The target was a YbaB/EbfC DNA-binding family protein from Cellulomonas.

Target sequence: MRTDVWLADLQEQARRRLEDAAELQSRVAQVRATASDRSGTVTVTVDATGHLLDVQYASVGDLTPERLRTATLEAVAAARAAGDAQLVRATEGLVGAESLQDMVRGRVPEETRTALESELARYRDDAGRDAVR

Starting binder: SDEDRRTARRLRREIRAVRRFARDFARAKARFGRTMGRIVREAADPGAGFFLFLEALNILVEIAKLLRKAFDKVEELERELAKHL

Co-folded model of the target and the binder:
């Protein structure tokens, strides 16, 4: 195969992988998870990293500060759990169902382990080339 | 010979083109890795961060496979170039 044709094909493959990278970053950046405490008193919204974006209160006229504190902590925990679920869904299309099942069972996907070992070996062998540093 | 010089010039151009691609692609890989690494470290729940980490790692691995192909091609072209020097 001529080098220019070979390189064009490799560049197209690279473009597709960089598009996958951009899509993942976009899905993560769009995560907004909203949840409430069990009574619905406090509603919290978080981003993908669990940072608090918003807090809304339904009615506080009959709440003690302690009850409000507890409701707020519960709402934050619920919002973070919802954010986790949303992040898993955002990544589902990129990690096959079998790989996700392995992760739930505490196993590292075989494809990922093998490729990581290969990348680490490649990194060590290529230490003198600027492409790895 | 004139044929060897022409071939050497072509191979040098090809080597430069593949190296430029590999450098640019490796830089893009590094930027993606740094961005994902930061988000994984900042994730509120270690479990959610782990799923994001595995997705990012899968993409990084695929990129690394393509970079390996580029590096192997440079080595092949350099060996061919040596035959015409």
């Amino acid at each position: 195969m001529r080098t220019d044709v070979w390189l064009a094909d490799l560049q197209e493959q690279a473009r597709r992988r960089l598009e996958d990278a951009a899509e993942l970053q976009s899905r993560v950046a769009q995560v907004r998870a909203t949840a409430s405490d069990r009574s619905g008193t406090v509603t919290v919204t978080v981003d993908a990293t669990g940072h608090l974006l918003d807090v809304q209160y339904a009615s506080v006229g009959d709440l003690t500060p302690e009850r409000l504190r507890t409701a707020t902590l519960e709402a934050v925990a619920a919002a973070r759990a919802a954010g986790d679920a949303q992040l898993v869904r955002a990544t589902e299309g990129l990690v096959g169902a079998e790989s996700l099942q392995d992760m739930v069972r505490g196993r590292v996907p075989e494809e990922t382990r093998t490729a990581l070992e290969s990348e680490l070996a490649r990194y060590r062998d290529d230490a003198g080339r600027d492409a790895v540093r | 010979s004139d044929e060897d010089r022409r071939t050497a010039r072509r191979l040098r151009r090809e080597i430069r083109a593949v190296r430029r691609f590999a450098r640019d692609f490796a830089r893009a890989k590094a930027r993606f890795g740094r961005t994902m690494g930061r988000i994984v470290r900042e994730a509120a729940d270690p479990g959610a961060g782990f799923f994001l980490f595995l997705e990012a790692l899968n993409i990084l691995v695929e990129i690394a496979k393509l970079l390996r192909k580029a590096f192997d091609k440079v080595e092949e072209l350099e060996r061919e170039l040596a035959k015409h020097l």

All structures and outcomes here were predicted computationally, and none was tested in the lab.

The first mutant combined L52W and V61I in the binder's second helix, where L52 had rested on target L24 and V28, and V61 on target A115. Predicted affinity was about level with the starting design, which remained the reference. W52 added target L87, I61 added L116, and the pose shifted. Both sites seemed to accept larger hydrophobic side chains without a net benefit.

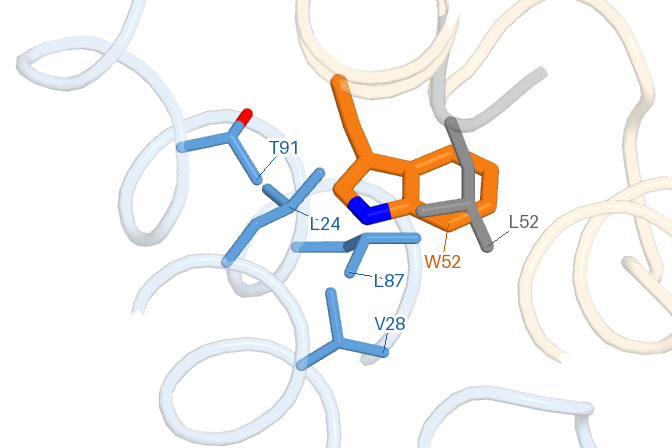
L52W near target L24, V28, L87 and T91, with the old side chain gray, the new one orange and target residues blue. Each close-up shows one of several predicted models, with close polar atoms joined by dashes; the text goes by what most predictions agree on, which may be fewer bonds.

Next came A17S and E42I in the first helix. A17 had only grazed target L7, while E42 lay against target T49. The predicted effect was neutral. S17 stayed at the fringe and I42 still met T49, suggesting that this contact did not need a charge.

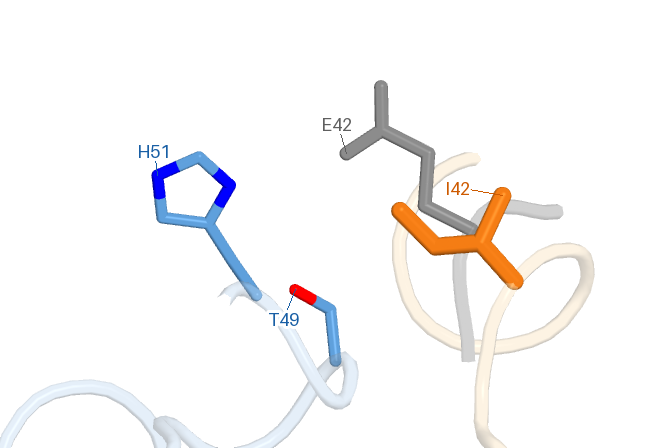
E42I with target T49 and H51.

E42I was then paired with E14P, replacing a glutamate that touched and hydrogen-bonded to target T3. Again the score hardly moved. P14 kept the contact but lost the hydrogen bond. Proline usually disturbs a helix, yet it appeared tolerable at this end of the interface.

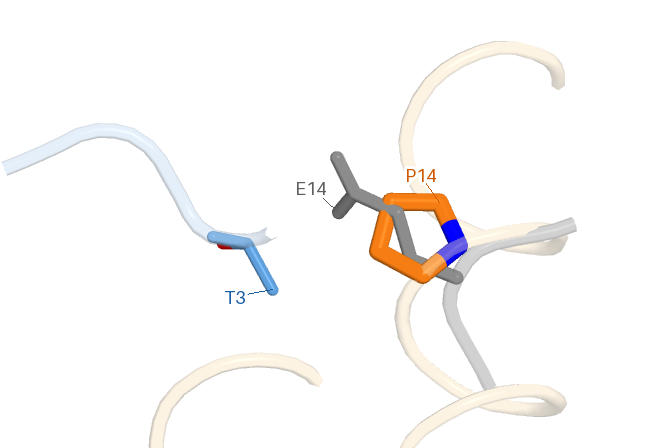
E14P beside target T3.

The fourth mutant carried F21H and L52V. F21 had covered target L7, L10, Q11 and A14, and L52 had met L24 and V28. There was no clear predicted gain or loss. H21 retained only L7 and Q11, and V52 moved to L87. New contacts elsewhere, such as binder F32 with target L24, may have compensated.

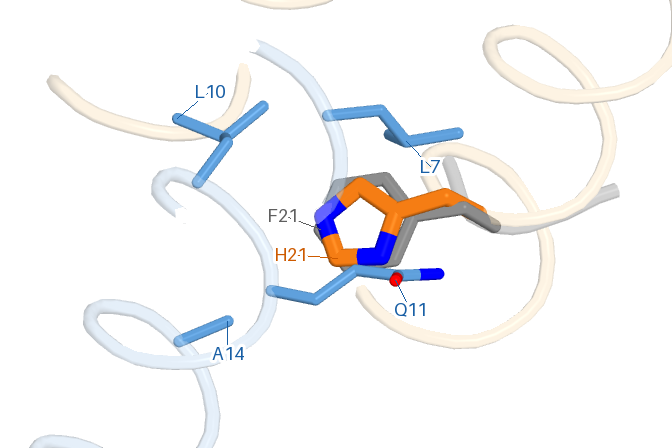
F21H among target L7, L10, Q11 and A14.

F51T and A70R followed. F51 had nestled among target V88, L100, M103 and V104, whereas A70 only brushed W6 and L10. The predicted effect was strongly negative, and the model could no longer place the binder reliably. A small, polar threonine would plausibly leave that hydrophobic pocket unfilled, but a bulky arginine at 70 could also have interfered, and neither replacement was tested alone.

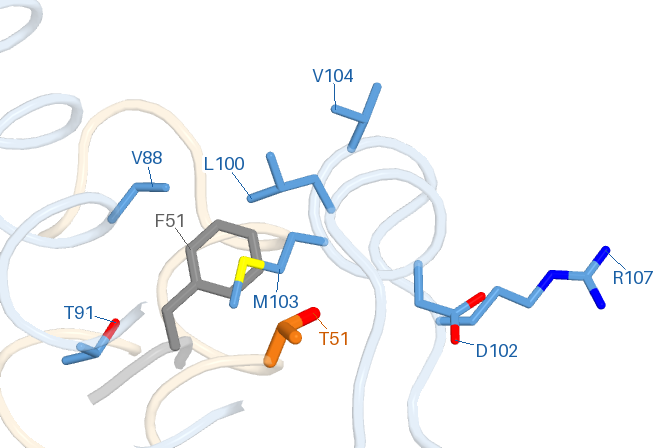
F51T with target V88, T91, L100, D102, M103, V104 and R107.

F50H changed a ring that leaned on target M103. Predicted affinity stayed essentially the same, so the starting design was still the reference. H50 touched M103 too, suggesting that a more polar ring could serve there.

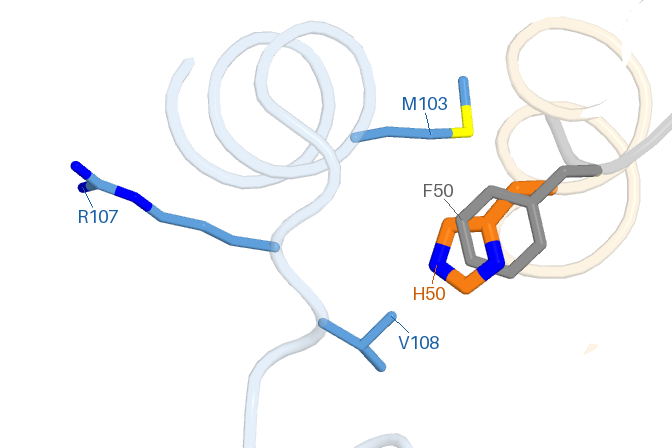
F50H near target M103, R107 and V108.

F32M and A44L were tried together. F32 had contacted target A21 and Q25, while A44, in the loop between the binder's helices, made a backbone hydrogen bond with target T49 and touched R80. This mutant was inferior by the score. The pose shifted, M32 lay against L18 and A21, and L44 had no lasting contact. Losing the loop's attachment was a plausible cause, though removing the ring at 32 may also have mattered.

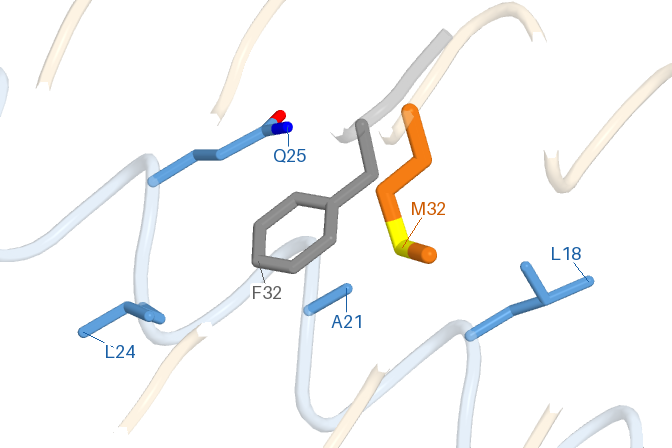
F32M with target L18, A21, L24 and Q25.

F50H, at the M103 contact, returned alongside A82P, near the binder's C-terminus, where the alanine had no regular contact with the target. The result was a large predicted gain, and this mutant became the reference. Neither H50 nor P82 consistently touched the target, but the pose shifted: binder A44 reached target H51, and binder D45 formed a backbone hydrogen bond with T49. Since F50H alone had been neutral, A82P presumably mattered, by itself or together with H50. The contacts did not reveal how a distant proline could do this.

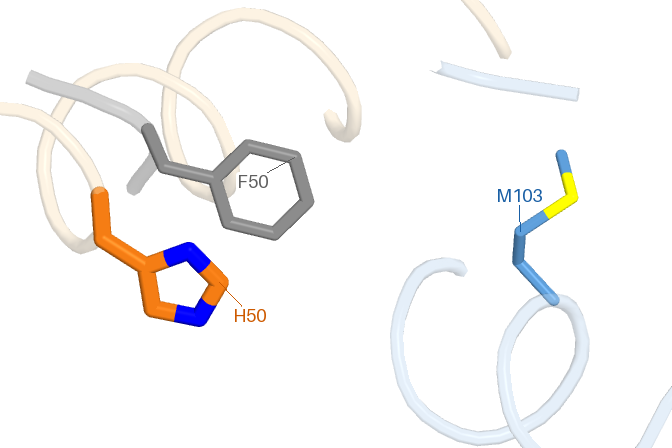
F50H shown with target M103.

On that background, R41K replaced an arginine near the end of the first helix that had no persistent target contact. Predicted affinity was much lower. K41 made no stable contact either, but its neighbors rearranged. Binder E42 lost its backbone hydrogen bond to target H51, A43 left T49 and A44 left G50, while some contacts of the starting design returned. Arginine may have helped position the loop in a way that positive charge alone could not.

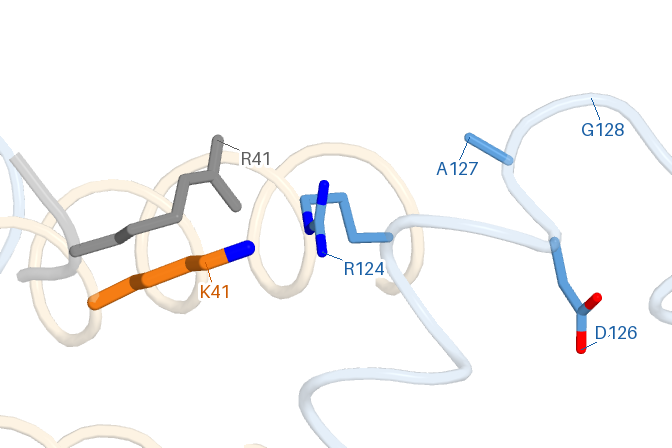
R41K with target R124, D126, A127 and G128.

D45Q altered the loop itself. D45 had bonded backbone to backbone with target T49, touched R80 and sat near the like-charged D84. The replacement was expected to hurt, and it was dropped. Q45 kept only R80, the pose shifted, and binder A44 came away from target H51. Any relief of charge repulsion was apparently outweighed by the longer side chain unsettling the loop.

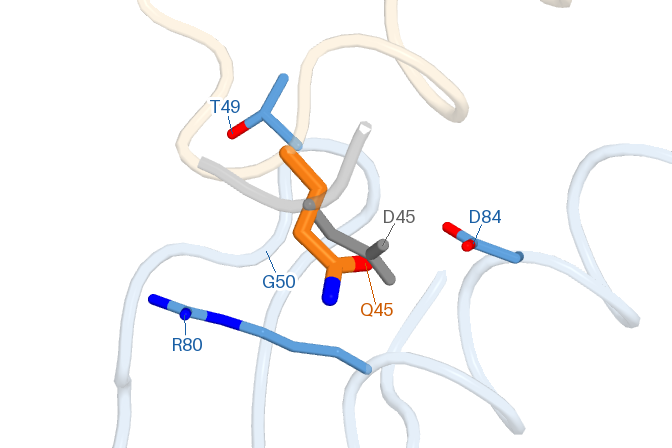
D45Q near target T49, G50, R80 and D84.

Another mutant joined R41L, again removing the arginine with no steady partner, to I63K, at an isoleucine lying against target R17. This brought a large predicted loss, with no dependable binding pose. K63 would put a positive charge beside R17, and the lysine mutant had already shown position 41 to be sensitive, so either replacement could have been responsible.

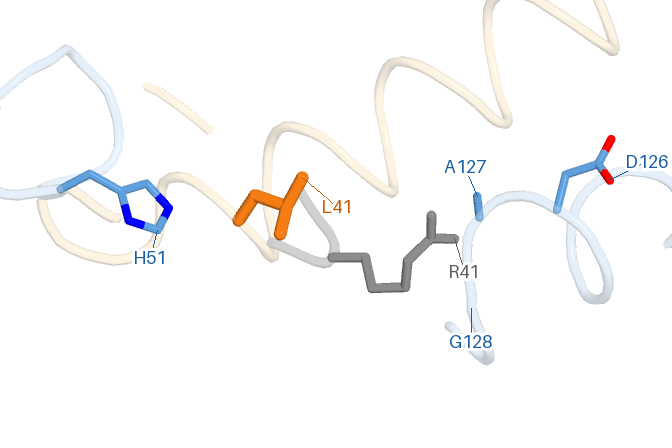
R41L overlaid on the reference pose, with target H51, D126, A127 and G128.

F25W and K73Y introduced large rings facing the target's N-terminal helix. F25 had touched target A14 and L18, and K73 had touched W6. By the score, the pair was far inferior. W25 additionally reached L10 and Q11, and Y73 reached T3, but binder E14 lost T3 and binder V18 lost W6. The extra bulk may have displaced existing packing, although the blame could not be assigned to one ring.

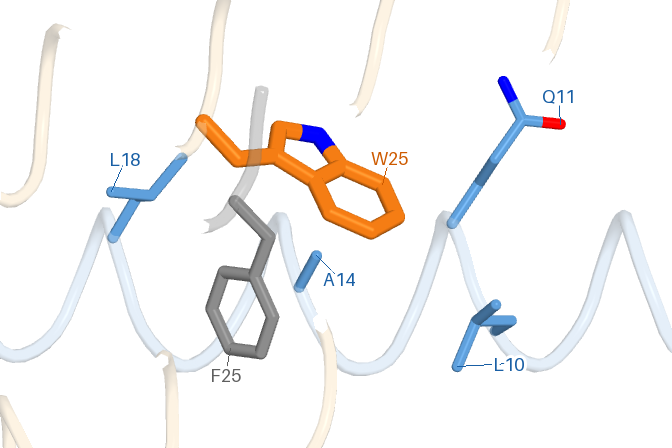
F25W among target L10, Q11, A14 and L18.

E55M replaced a second-helix glutamate that, in the reference, touched only target L24. The predicted effect was positive, and the mutant became the new reference. M55 contacted L24, T91, L94, V95 and M103. The pose also shifted, letting binder H50 hydrogen-bond to the backbone of target G106. A flexible, nonpolar methionine probably suited this largely hydrophobic patch better than a carboxylate, which is costly to bury.

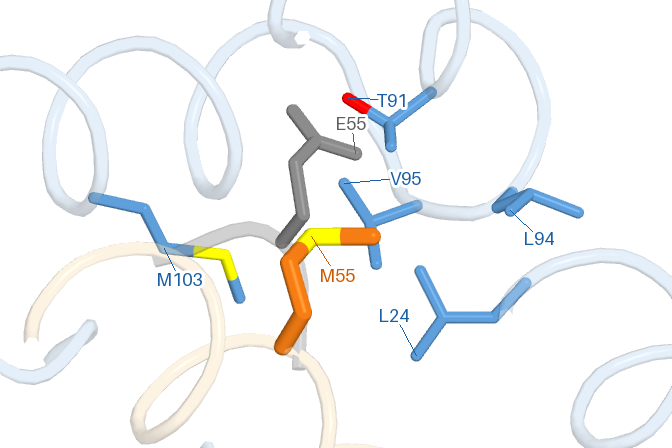
E55M with target L24, T91, L94, V95 and M103.

E42Q removed the charge from a residue that shared a backbone hydrogen bond with target H51. It made no real difference to predicted affinity and was not kept. Q42 preserved the bond, consistent with an interaction that did not rely on the carboxylate.

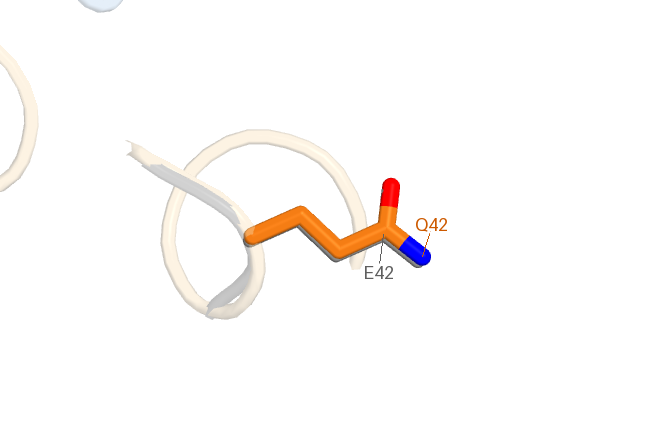
E42Q, with no target residue close enough to be drawn.

D45N revisited the aspartate that bonded to the backbone of target T49 and lay near D84. The mutant scored about the same as the reference, which stayed in place. N45 held the T49 bond, touched R80 and hydrogen-bonded to D84. Taken with D45Q, this suggested that side-chain length mattered more here than charge.

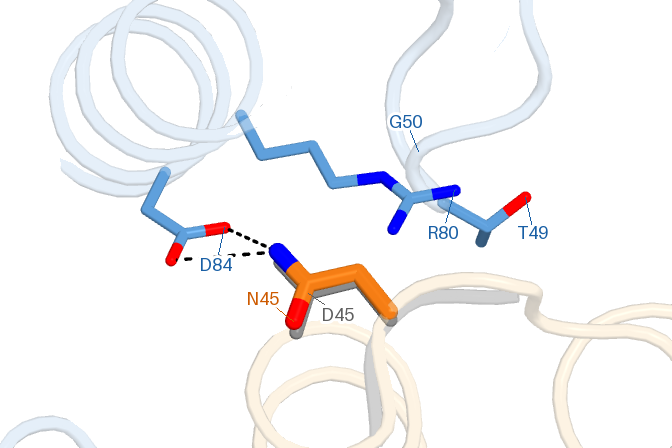
D45N near target T49, G50, R80 and D84.

I59Y enlarged a residue resting on target D20, A21 and L24. It was expected neither to help nor to hurt, and was not carried forward. Y59 hydrogen-bonded to the backbone of target L94 but gave up L24. Binder E62 gained a salt bridge with target R17, while binder M36 lost L24 and M55 lost L94. The polar gains may simply have balanced the lost hydrophobic packing.

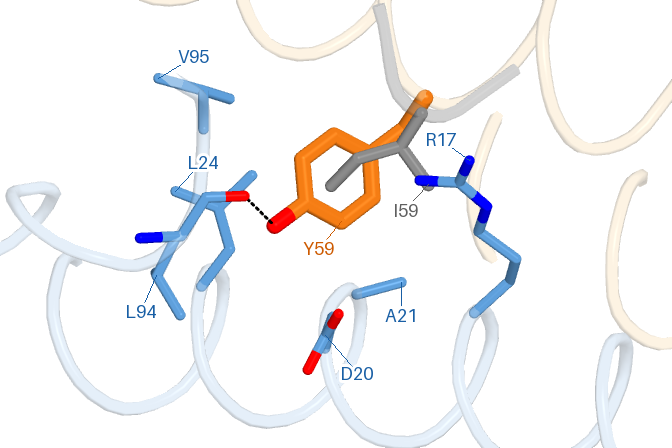
I59Y with target R17, D20, A21, L24, L94 and V95.

The best design overall carried F50H, E55M and A82P. It had a confidently modelled interface and was far superior to the start by the score.

Final binder: SDEDRRTARRLRREIRAVRRFARDFARAKARFGRTMGRIVREAADPGAGHFLFLMALNILVEIAKLLRKAFDKVEELERELPKHL

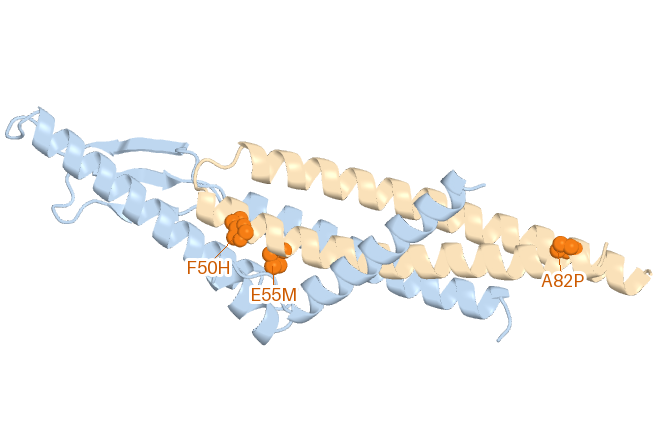
The final complex, with the target pale blue, the binder pale orange and the side chains that differ from the start as orange spheres.

For this target, the predictions favored a hydrophobic center on the binder's second helix. Binder F51 sat among target L87, V88, T91, L100, M103 and V104, and methionine was preferred to glutamate at 55, facing L24, L94 and V95. Binder F21, F25, F32, I59, I63 and L66 lined the target's N-terminal helix with nonpolar side chains. At the edge, binder R68 and D72 formed salt bridges with target E119 and R122, though their value was untested.

The predictions also favored keeping the binder's loop against target T49, G50 and H51, with arginine at 41, a short aspartate or asparagine at 45, and probably alanine at 44. P82 was worth retaining with H50, even without a clear mechanism. Binder positions 14, 17, 21, 42, 52, 59 and 61 tolerated the replacements tried. The clearest things to avoid were lysine at 41 and glutamine at 45. On the weaker evidence of paired replacements, the predictions also argued against a small polar residue at 51, a positive charge at 63 and added bulk at 25, 70 or 73.